# Antibody mutations against a helix-turn-helix protein

The binder, an antibody Fv, covers the last helix and tail of a helix-turn-helix domain-containing protein, along with nearby loops. Every structure and outcome here is computed, not measured.

Target: MADTKYDVPIWHKTNLTVEEAAAYSGIGSQKLREMSDSEYCPFVLWNGAKRLIKREKLDKYLAEMYSI

Starting design: VH: EVQLVESGPALVKPTQTLTLTCSFSGFSLSANGVKVSWIRQPPGKALEWLALIMNFEGFEYITYSSSLKTRLTISKDTSKSQVVLTMTNMDPVDTATYYCARGASASLPPEENKALWGRGTLVTVSS VL: QPVLTQPPSASGTPGQRVTISCSGSSSNWGRIPVSWYQQVPGTAPKLLIYGNSNRHSGVPDRFSGSKSATSASLAISGLQSEDEADYYCAAVEFGDDQEVVFGGGTKLTVL

Backbone model:
């Protein structure tokens, strides 16, 4: 198998880094870290010490915040 | 049916702390996507948002107006169906009608999705 | 501070179509959904439109919303005398803090 590399646009990725999620959502990266430090944060995924943001769950959070 | 009613003092002296209570019925703060805001309106002027508390999938989100956040605290008491706002160091420019409001939810069906404002309470700040 | 800009006034006669505009100064404006509220004098505001174009329950279909990259609009067709009110747009601005911003309001007069 010669080709093992993939380049996936942020809006197609299932899980984002905090920096990707900040660029994607407009939420500041420090704010995302603060929210995701909570045990109950619904859009964080921990792979050991690595913090990932579940993009589809973040989208649902934004939809609720925008419904004012 | 959804109802929200604001309560608190009609008159506050400068420097005092204002405490406002939003008593509501017809929904639970534990329901997903439920959010309650405080908004004020000085007489004859535009609406100004103050704070919001939201439940999203069991996580409580709180946010404040950036210009006022050092003076504001919002909290909830789910068992009493209340949301409380405190605002410190009141000044005559803070004279306004204060509203609490439930926002629409993106996750509720239309029959359950009742966005509604309370009738408001006038707070006058005067010496 | 984020600012949502609305014309201070608008007018029309019964039966006409009136539009009220709303524009934001944020670089993210094109991606931020807008809500619209009606406030009849002496009463609390009520939600008309959320998510740019979704009509809230009980709002007549002569009220509609739309949004482009540069502007949001509330349209009122078949204008009626009871539509005389103040209209506000609102949006959530994101950054280090999420905050709700209202426009300055538009006073609609029905002639």

HC and LC mark the binder's heavy and light chains, each numbered sequentially rather than by an antibody scheme. Each trial modifies the template, the best design so far.

## Trial 1: HC Gly58Leu + LC Pro33Gln

Problem: Do these mutations make the binder stick better?

Solution: No, predicted binding stays roughly level, and neither is kept. HC Leu58 in CDR-H2 packs against target Tyr40, which glycine only grazes, while LC Gln33 in CDR-L1 inherits proline's contact with target Tyr66. HC Leu52 loses target Met65, possibly offsetting any gain.

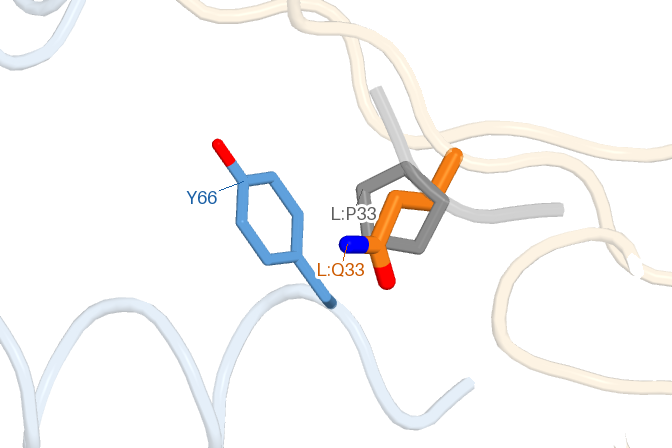
LC Pro33Gln beside target Tyr66, with the old side chain gray, the new one orange and target residues blue. These views use one predicted model apiece and draw its polar contacts as dashes; only those that persist from model to model count as bonds in the text.

## Trial 2: HC Phe56Glu + HC Ser105Lys + LC Pro33Leu

Problem: Does this combination improve complementarity?

Solution: No, predicted binding worsens sharply, and the template stands. In the template, HC Phe56 lies against target Pro42, Lys60, Tyr61 and Glu64, HC Ser105 hydrogen-bonds to Glu64, and LC Pro33 meets target Tyr66. The variant cannot be placed reliably, but swapping a ring for a carboxylate near Glu64 plausibly costs packing and adds repulsion.

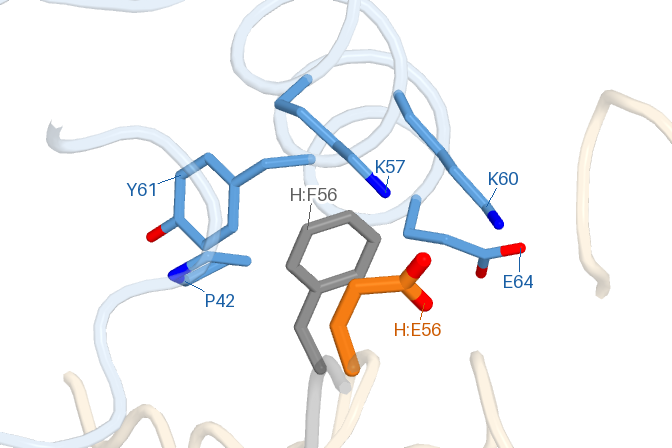
HC Phe56Glu with target Pro42, Lys57, Lys60, Tyr61 and Glu64.

## Trial 3: HC Leu52Arg + LC Pro33Ile

Problem: Is this variant better, worse or the same?

Solution: Far worse, by prediction, so it is dropped. The original residues pack against target Met65 and Tyr66, respectively. No dependable pose emerges, though a charged arginine would seem ill suited to nonpolar Met65.

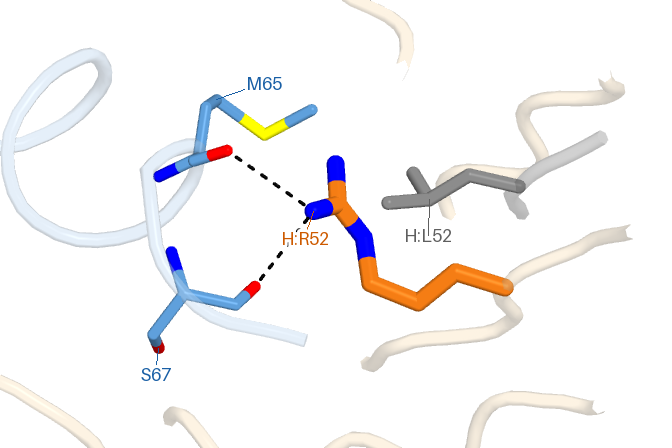
HC Leu52Arg near target Met65 and Ser67.

## Trial 4: HC Phe59Trp + HC Gly103Leu

Problem: Does this pair strengthen the binder's hold?

Solution: Yes, predicted binding improves, and both mutations enter the template. HC Phe59 in CDR-H2 covers target Ser38, Tyr40, Cys41 and Pro42. The larger tryptophan also reaches Met35, Phe43 and Tyr61, and hydrogen-bonds to Ser38, which phenylalanine's side chain cannot do.

In CDR-H3, HC Leu103 packs against the target's terminal Ile68, which glycine hardly reaches, and LC Ser35 gains a hydrogen bond there. Either mutation could help by burying more nonpolar surface.

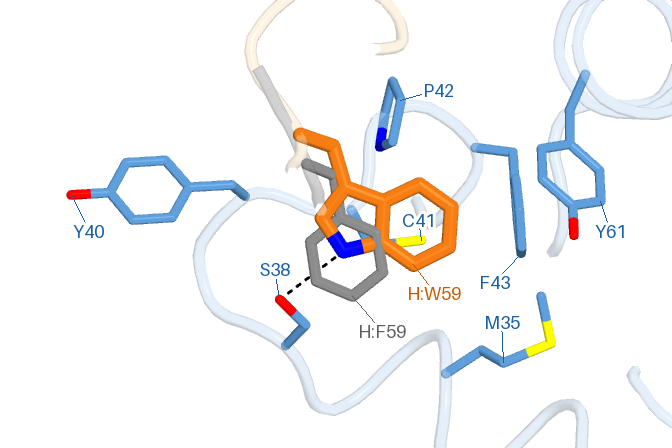
HC Phe59Trp among target Met35, Ser38, Tyr40, Cys41, Pro42, Phe43 and Tyr61.

## Trial 5: HC Ala106Gln + LC Val92Met

Problem: Do these mutations improve the fit?

Solution: No, modelled binding falls steeply, and both are discarded. HC Gln106 loses alanine's packing on target Glu64 and its backbone hydrogen bond to Ser67. LC Met92 in CDR-L3 meets target Met65 instead of Tyr66 and Ile68. The longer side chains may crowd the target's tail.

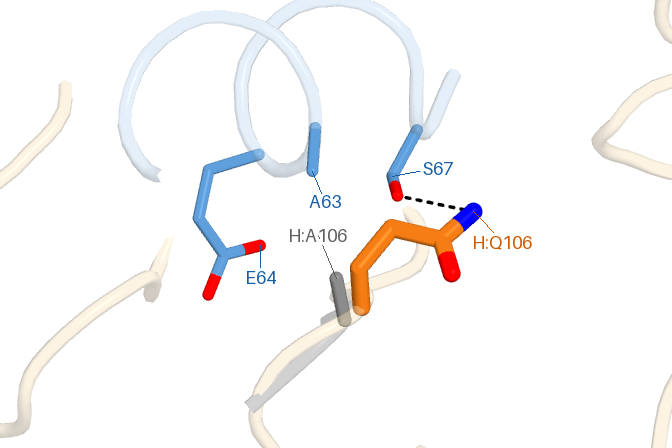
HC Ala106Gln with target Ala63, Glu64 and Ser67.

## Trial 6: HC Ala104Asn + HC Lys114Val + LC Asp96Ser

Problem: How does this variant compare with the template?

Solution: It is predicted to be much worse and is set aside. In the template, HC Ala104 hydrogen-bonds through its backbone to target Ser67, and HC Lys114 has no lasting contact. LC Asp96 hydrogen-bonds to the backbone of target Gly28 and lies against Lys31. The variant's pose is too uncertain to reveal the cause.

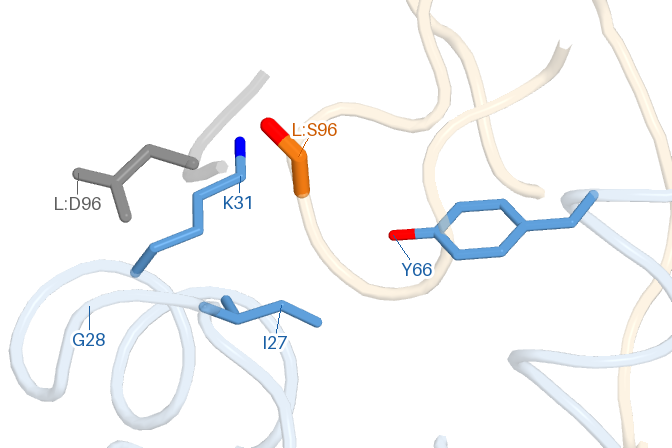
LC Asp96Ser, laid onto the template's pose, with target Ile27, Gly28, Lys31 and Tyr66.

## Trial 7: HC Ala104Leu + LC Phe94Leu

Problem: Do these leucines make the binder stick better?

Solution: Yes, computed binding improves, and both carry forward. HC Leu104 packs against target Ser67, replacing alanine's backbone hydrogen bond. LC Leu94 in CDR-L3 keeps target Tyr66 and adds Gly26, to which LC Gly95 now forms a backbone hydrogen bond. The smaller side chain may let this loop settle closer, though neither mutation is tested alone.

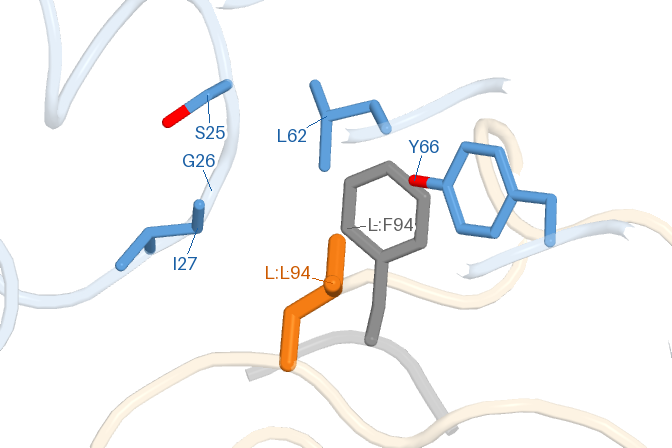
LC Phe94Leu with target Ser25, Gly26, Ile27, Leu62 and Tyr66.

## Trial 8: HC Met54Arg + HC Ser105Lys + LC Ala91Gly

Problem: Does this set improve complementarity?

Solution: No, predicted binding worsens, and the template stays. HC Arg54 gains a hydrogen bond to target Tyr61 but gives up methionine's packing on Glu64, while HC Tyr61 loses target Tyr61 and Met65. HC Lys105 forfeits serine's hydrogen bond to target Glu64, suggesting that opposite charge cannot replace good geometry. LC residue 91 only brushes target Ile68 either way.

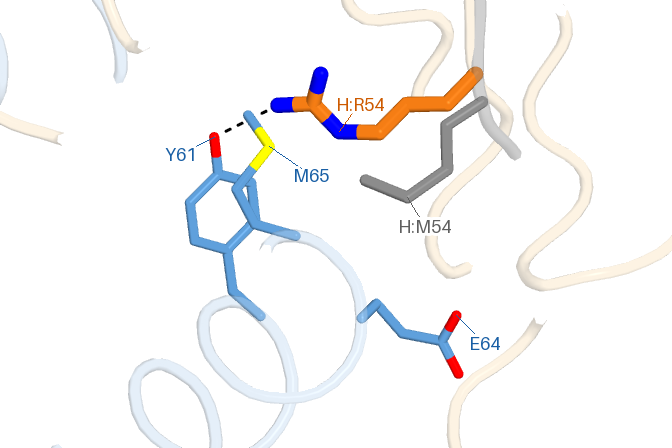
HC Met54Arg with target Tyr61, Glu64 and Met65.

## Trial 9: HC Lys114Gln + LC Ile32Glu + LC Gln98Asn

Problem: Is this variant better, worse or the same?

Solution: Better, by prediction, and it becomes the template. LC Asn98 in CDR-L3 keeps the hydrogen bond to target Tyr61 and shifts its packing from Ile27 to Lys31, while LC Leu94 picks up Ile27. The shorter amide may fit more neatly, but the credit cannot be divided. LC Glu32 newly grazes target Tyr66, and HC residue 114 still lacks a stable contact.

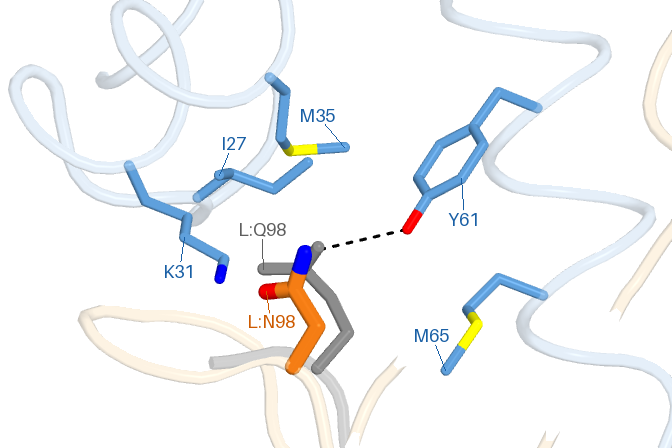
LC Gln98Asn with target Ile27, Lys31, Met35, Tyr61 and Met65.

## Trial 10: HC Asn55Arg + LC Trp29Phe

Problem: Does this pair tighten binding?

Solution: No, predicted binding barely moves, and neither is kept. These CDR-H2 and CDR-L1 positions make no consistent target contact before or after, which probably explains their tolerance.

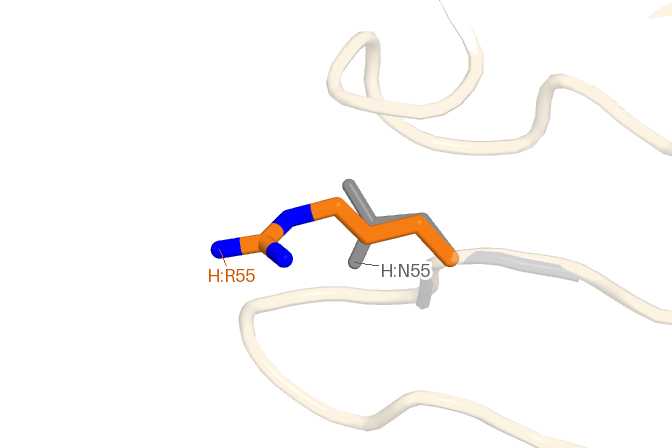
HC Asn55Arg, with no target residue near enough to draw.

## Trial 11: HC Phe56Leu + HC Tyr61Asn + LC Asp96Gly

Problem: Do these mutations improve the fit?

Solution: No, modelled binding weakens, and they are dropped. HC Leu56 retains target Tyr61 but loses Pro42, Lys60 and Glu64. HC Asn61 only skims target Met35 and Tyr61, losing tyrosine's packing and hydrogen bond. LC residue 96 remains marginal beside target Lys31. The smaller CDR-H2 side chains probably leave this surface poorly covered.

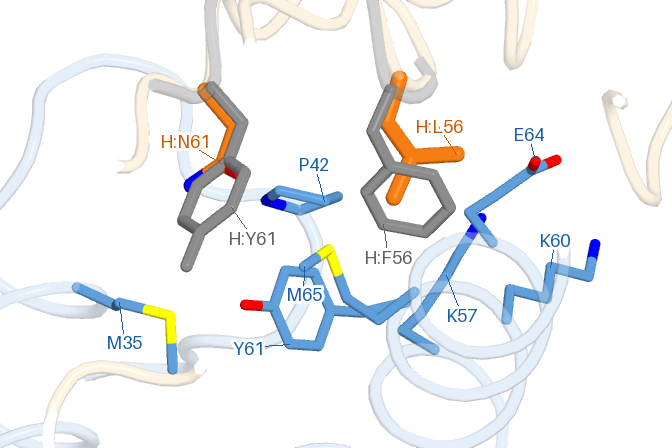
HC Phe56Leu + HC Tyr61Asn with target Met35, Pro42, Lys57, Lys60, Tyr61, Glu64 and Met65.

## Trial 12: HC Ala31Thr + HC Asn55Arg + LC Trp29Phe

Problem: How does this variant compare with the template?

Solution: It is predicted to be about the same, so the template stays. Like the other positions here, HC residue 31 in CDR-H1 engages the target in neither form.

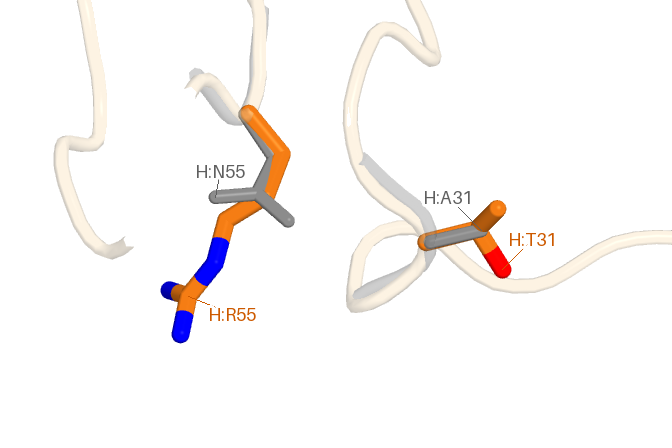
HC Ala31Thr + HC Asn55Arg, with no target residue close enough to show.

## Trial 13: HC Trp59Ile + LC Val92Ile

Problem: Do these isoleucines make the binder stick better?

Solution: No, predicted binding is far worse, and neither is retained. HC Ile59 keeps only target Tyr40 from tryptophan's broad patch and loses the Ser38 hydrogen bond. LC Ile92 preserves valine's contacts with target Met65, Tyr66 and Ile68, making the missing ring the likelier cause.

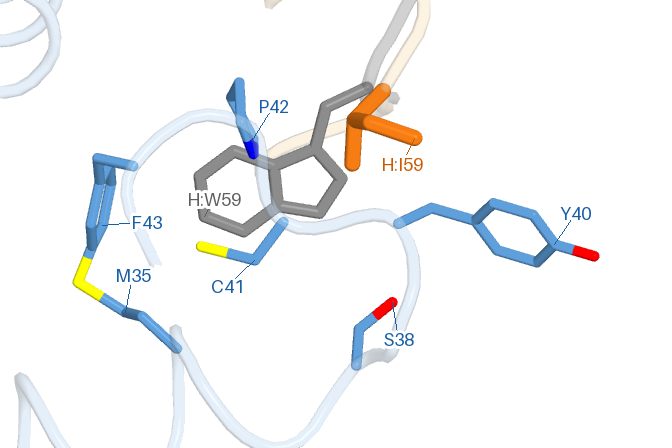
HC Trp59Ile with target Met35, Ser38, Tyr40, Cys41, Pro42 and Phe43.

## Trial 14: HC Asn55Arg + HC Glu60Asp + LC Trp29Phe

Problem: Does this combination improve complementarity?

Solution: No, computed binding is essentially unchanged, as is the template. HC residue 60 sits between contacting residues in CDR-H2, yet neither its old nor its new side chain engages the target. The other mutations again make no lasting contact.

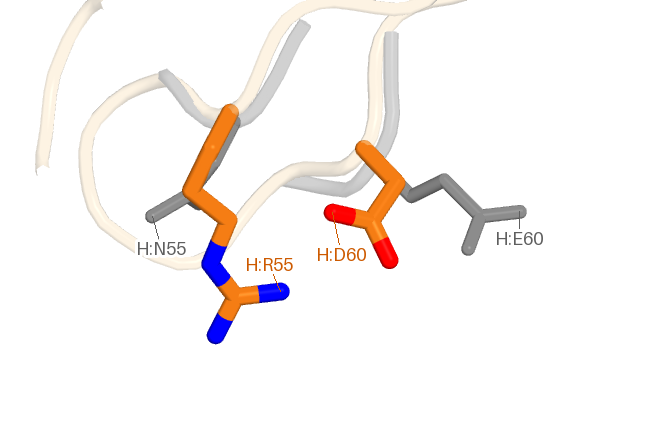
HC Asn55Arg + HC Glu60Asp, with no target residue within drawing range.

## Trial 15: HC Ala31Thr + LC Trp29Phe

Problem: Is this variant better, worse or the same?

Solution: About the same, by prediction, and it is not adopted. Both positions stay out of steady contact. LC Arg31 loses its hydrogen bond to the backbone of target Ala23 at little apparent cost.

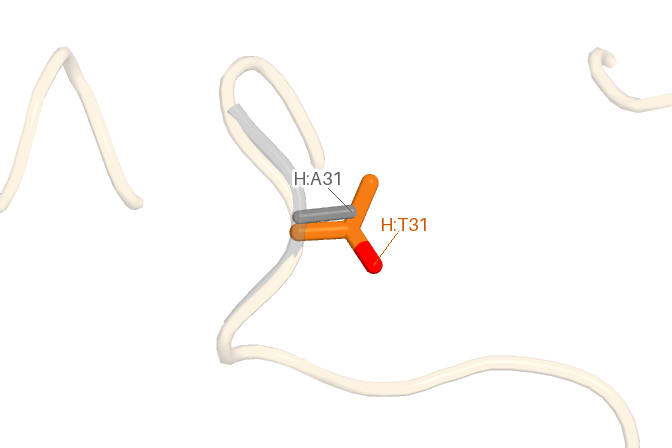
HC Ala31Thr, with no target residue near enough to appear.

## Trial 16: HC Lys35His + HC Met54Trp

Problem: Does this pair strengthen the binder's hold?

Solution: No, predicted binding drops sharply, and the template stands. HC Lys35 in CDR-H1 hydrogen-bonds to the backbone of target Glu64 and Ser67, while HC Met54 packs against target Tyr61 and Glu64. Neither replacement holds a contact, and the pose shifts. Histidine may be too short and tryptophan too bulky.

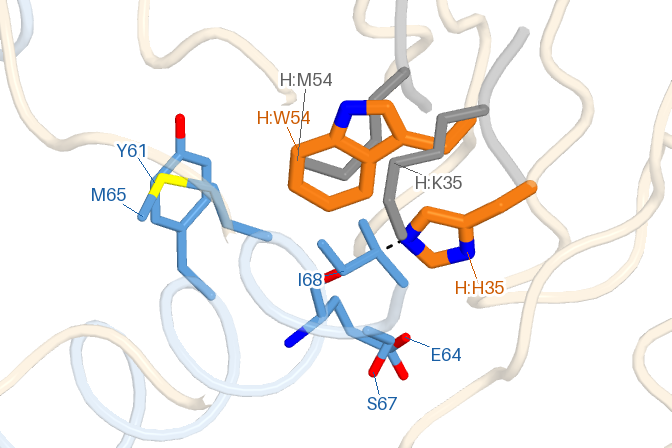
HC Lys35His + HC Met54Trp with target Tyr61, Glu64, Met65, Ser67 and Ile68.

## Trial 17: HC Lys35His + HC Tyr61Phe + LC Arg31Ile

Problem: Do these mutations improve the fit?

Solution: No, modelled binding is much worse, and all are discarded. HC His35 hydrogen-bonds to target Glu64 but misses Ser67. HC Phe61 keeps its packing but lacks the hydroxyl to bond with target Tyr61. LC Ile31 loses arginine's hydrogen bonds to the backbone of target Ala23 and Tyr24. These polar losses probably add up.

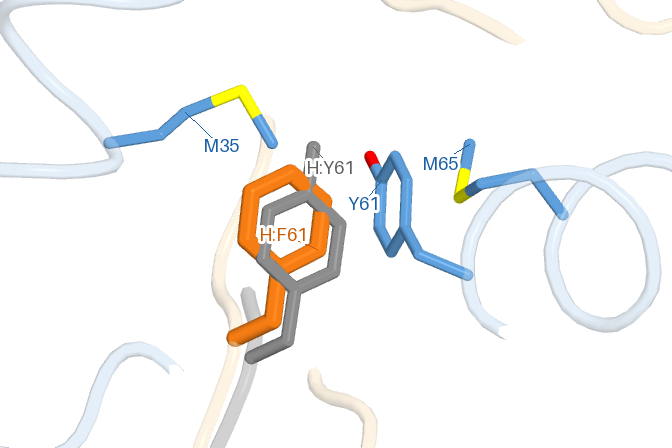
HC Tyr61Phe with target Met35, Tyr61 and Met65.

## What this target wants

The best design comes from trial 9 and is predicted to bind far better than the start, with a confidently modelled interface. It carries HC Phe59Trp + Gly103Leu + Ala104Leu + Lys114Gln and LC Ile32Glu + Phe94Leu + Gln98Asn.

Final design: VH: EVQLVESGPALVKPTQTLTLTCSFSGFSLSANGVKVSWIRQPPGKALEWLALIMNFEGWEYITYSSSLKTRLTISKDTSKSQVVLTMTNMDPVDTATYYCARLLSASLPPEENQALWGRGTLVTVSS VL: QPVLTQPPSASGTPGQRVTISCSGSSSNWGREPVSWYQQVPGTAPKLLIYGNSNRHSGVPDRFSGSKSATSASLAISGLQSEDEADYYCAAVELGDDNEVVFGGGTKLTVL

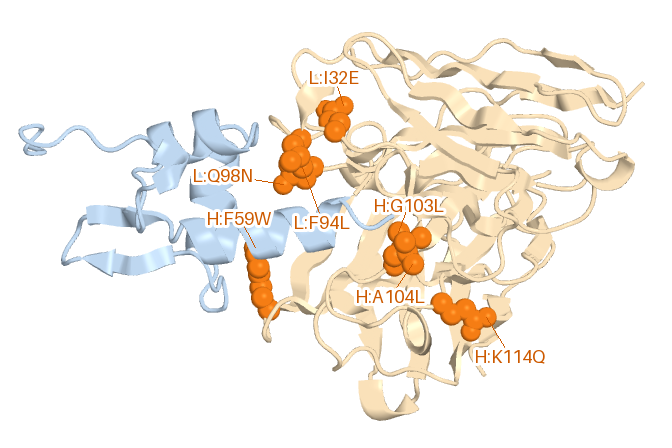
The final complex, with the target pale blue, the binder pale orange and side chains that differ from the start as orange spheres.

Because the mutations come in groups, preferences at single positions are inferences. The predictions favor aromatic cover from CDR-H2: HC Trp59 over target Met35 and the Ser38 to Phe43 loop, HC Phe56 between that loop and the last helix, and HC Tyr61 against target Tyr61.

Around the target's tail and Gly26 loop, they favor moderate nonpolar side chains: HC Leu103, HC Leu104, LC Val92 and LC Leu94. The polar partners to keep are HC Ser105 and Ser107 for target Glu64, HC Lys35 and LC Arg31 for the target's backbone, and LC Asn98 for target Tyr61.

The predictions disfavor shrinking the CDR-H2 rings, introducing charge at HC 52, 54, 56 or 105, shortening HC Lys35 and enlarging HC Ala106. The changes tried at HC 31, 55 and 60 and LC 29 offer little either way.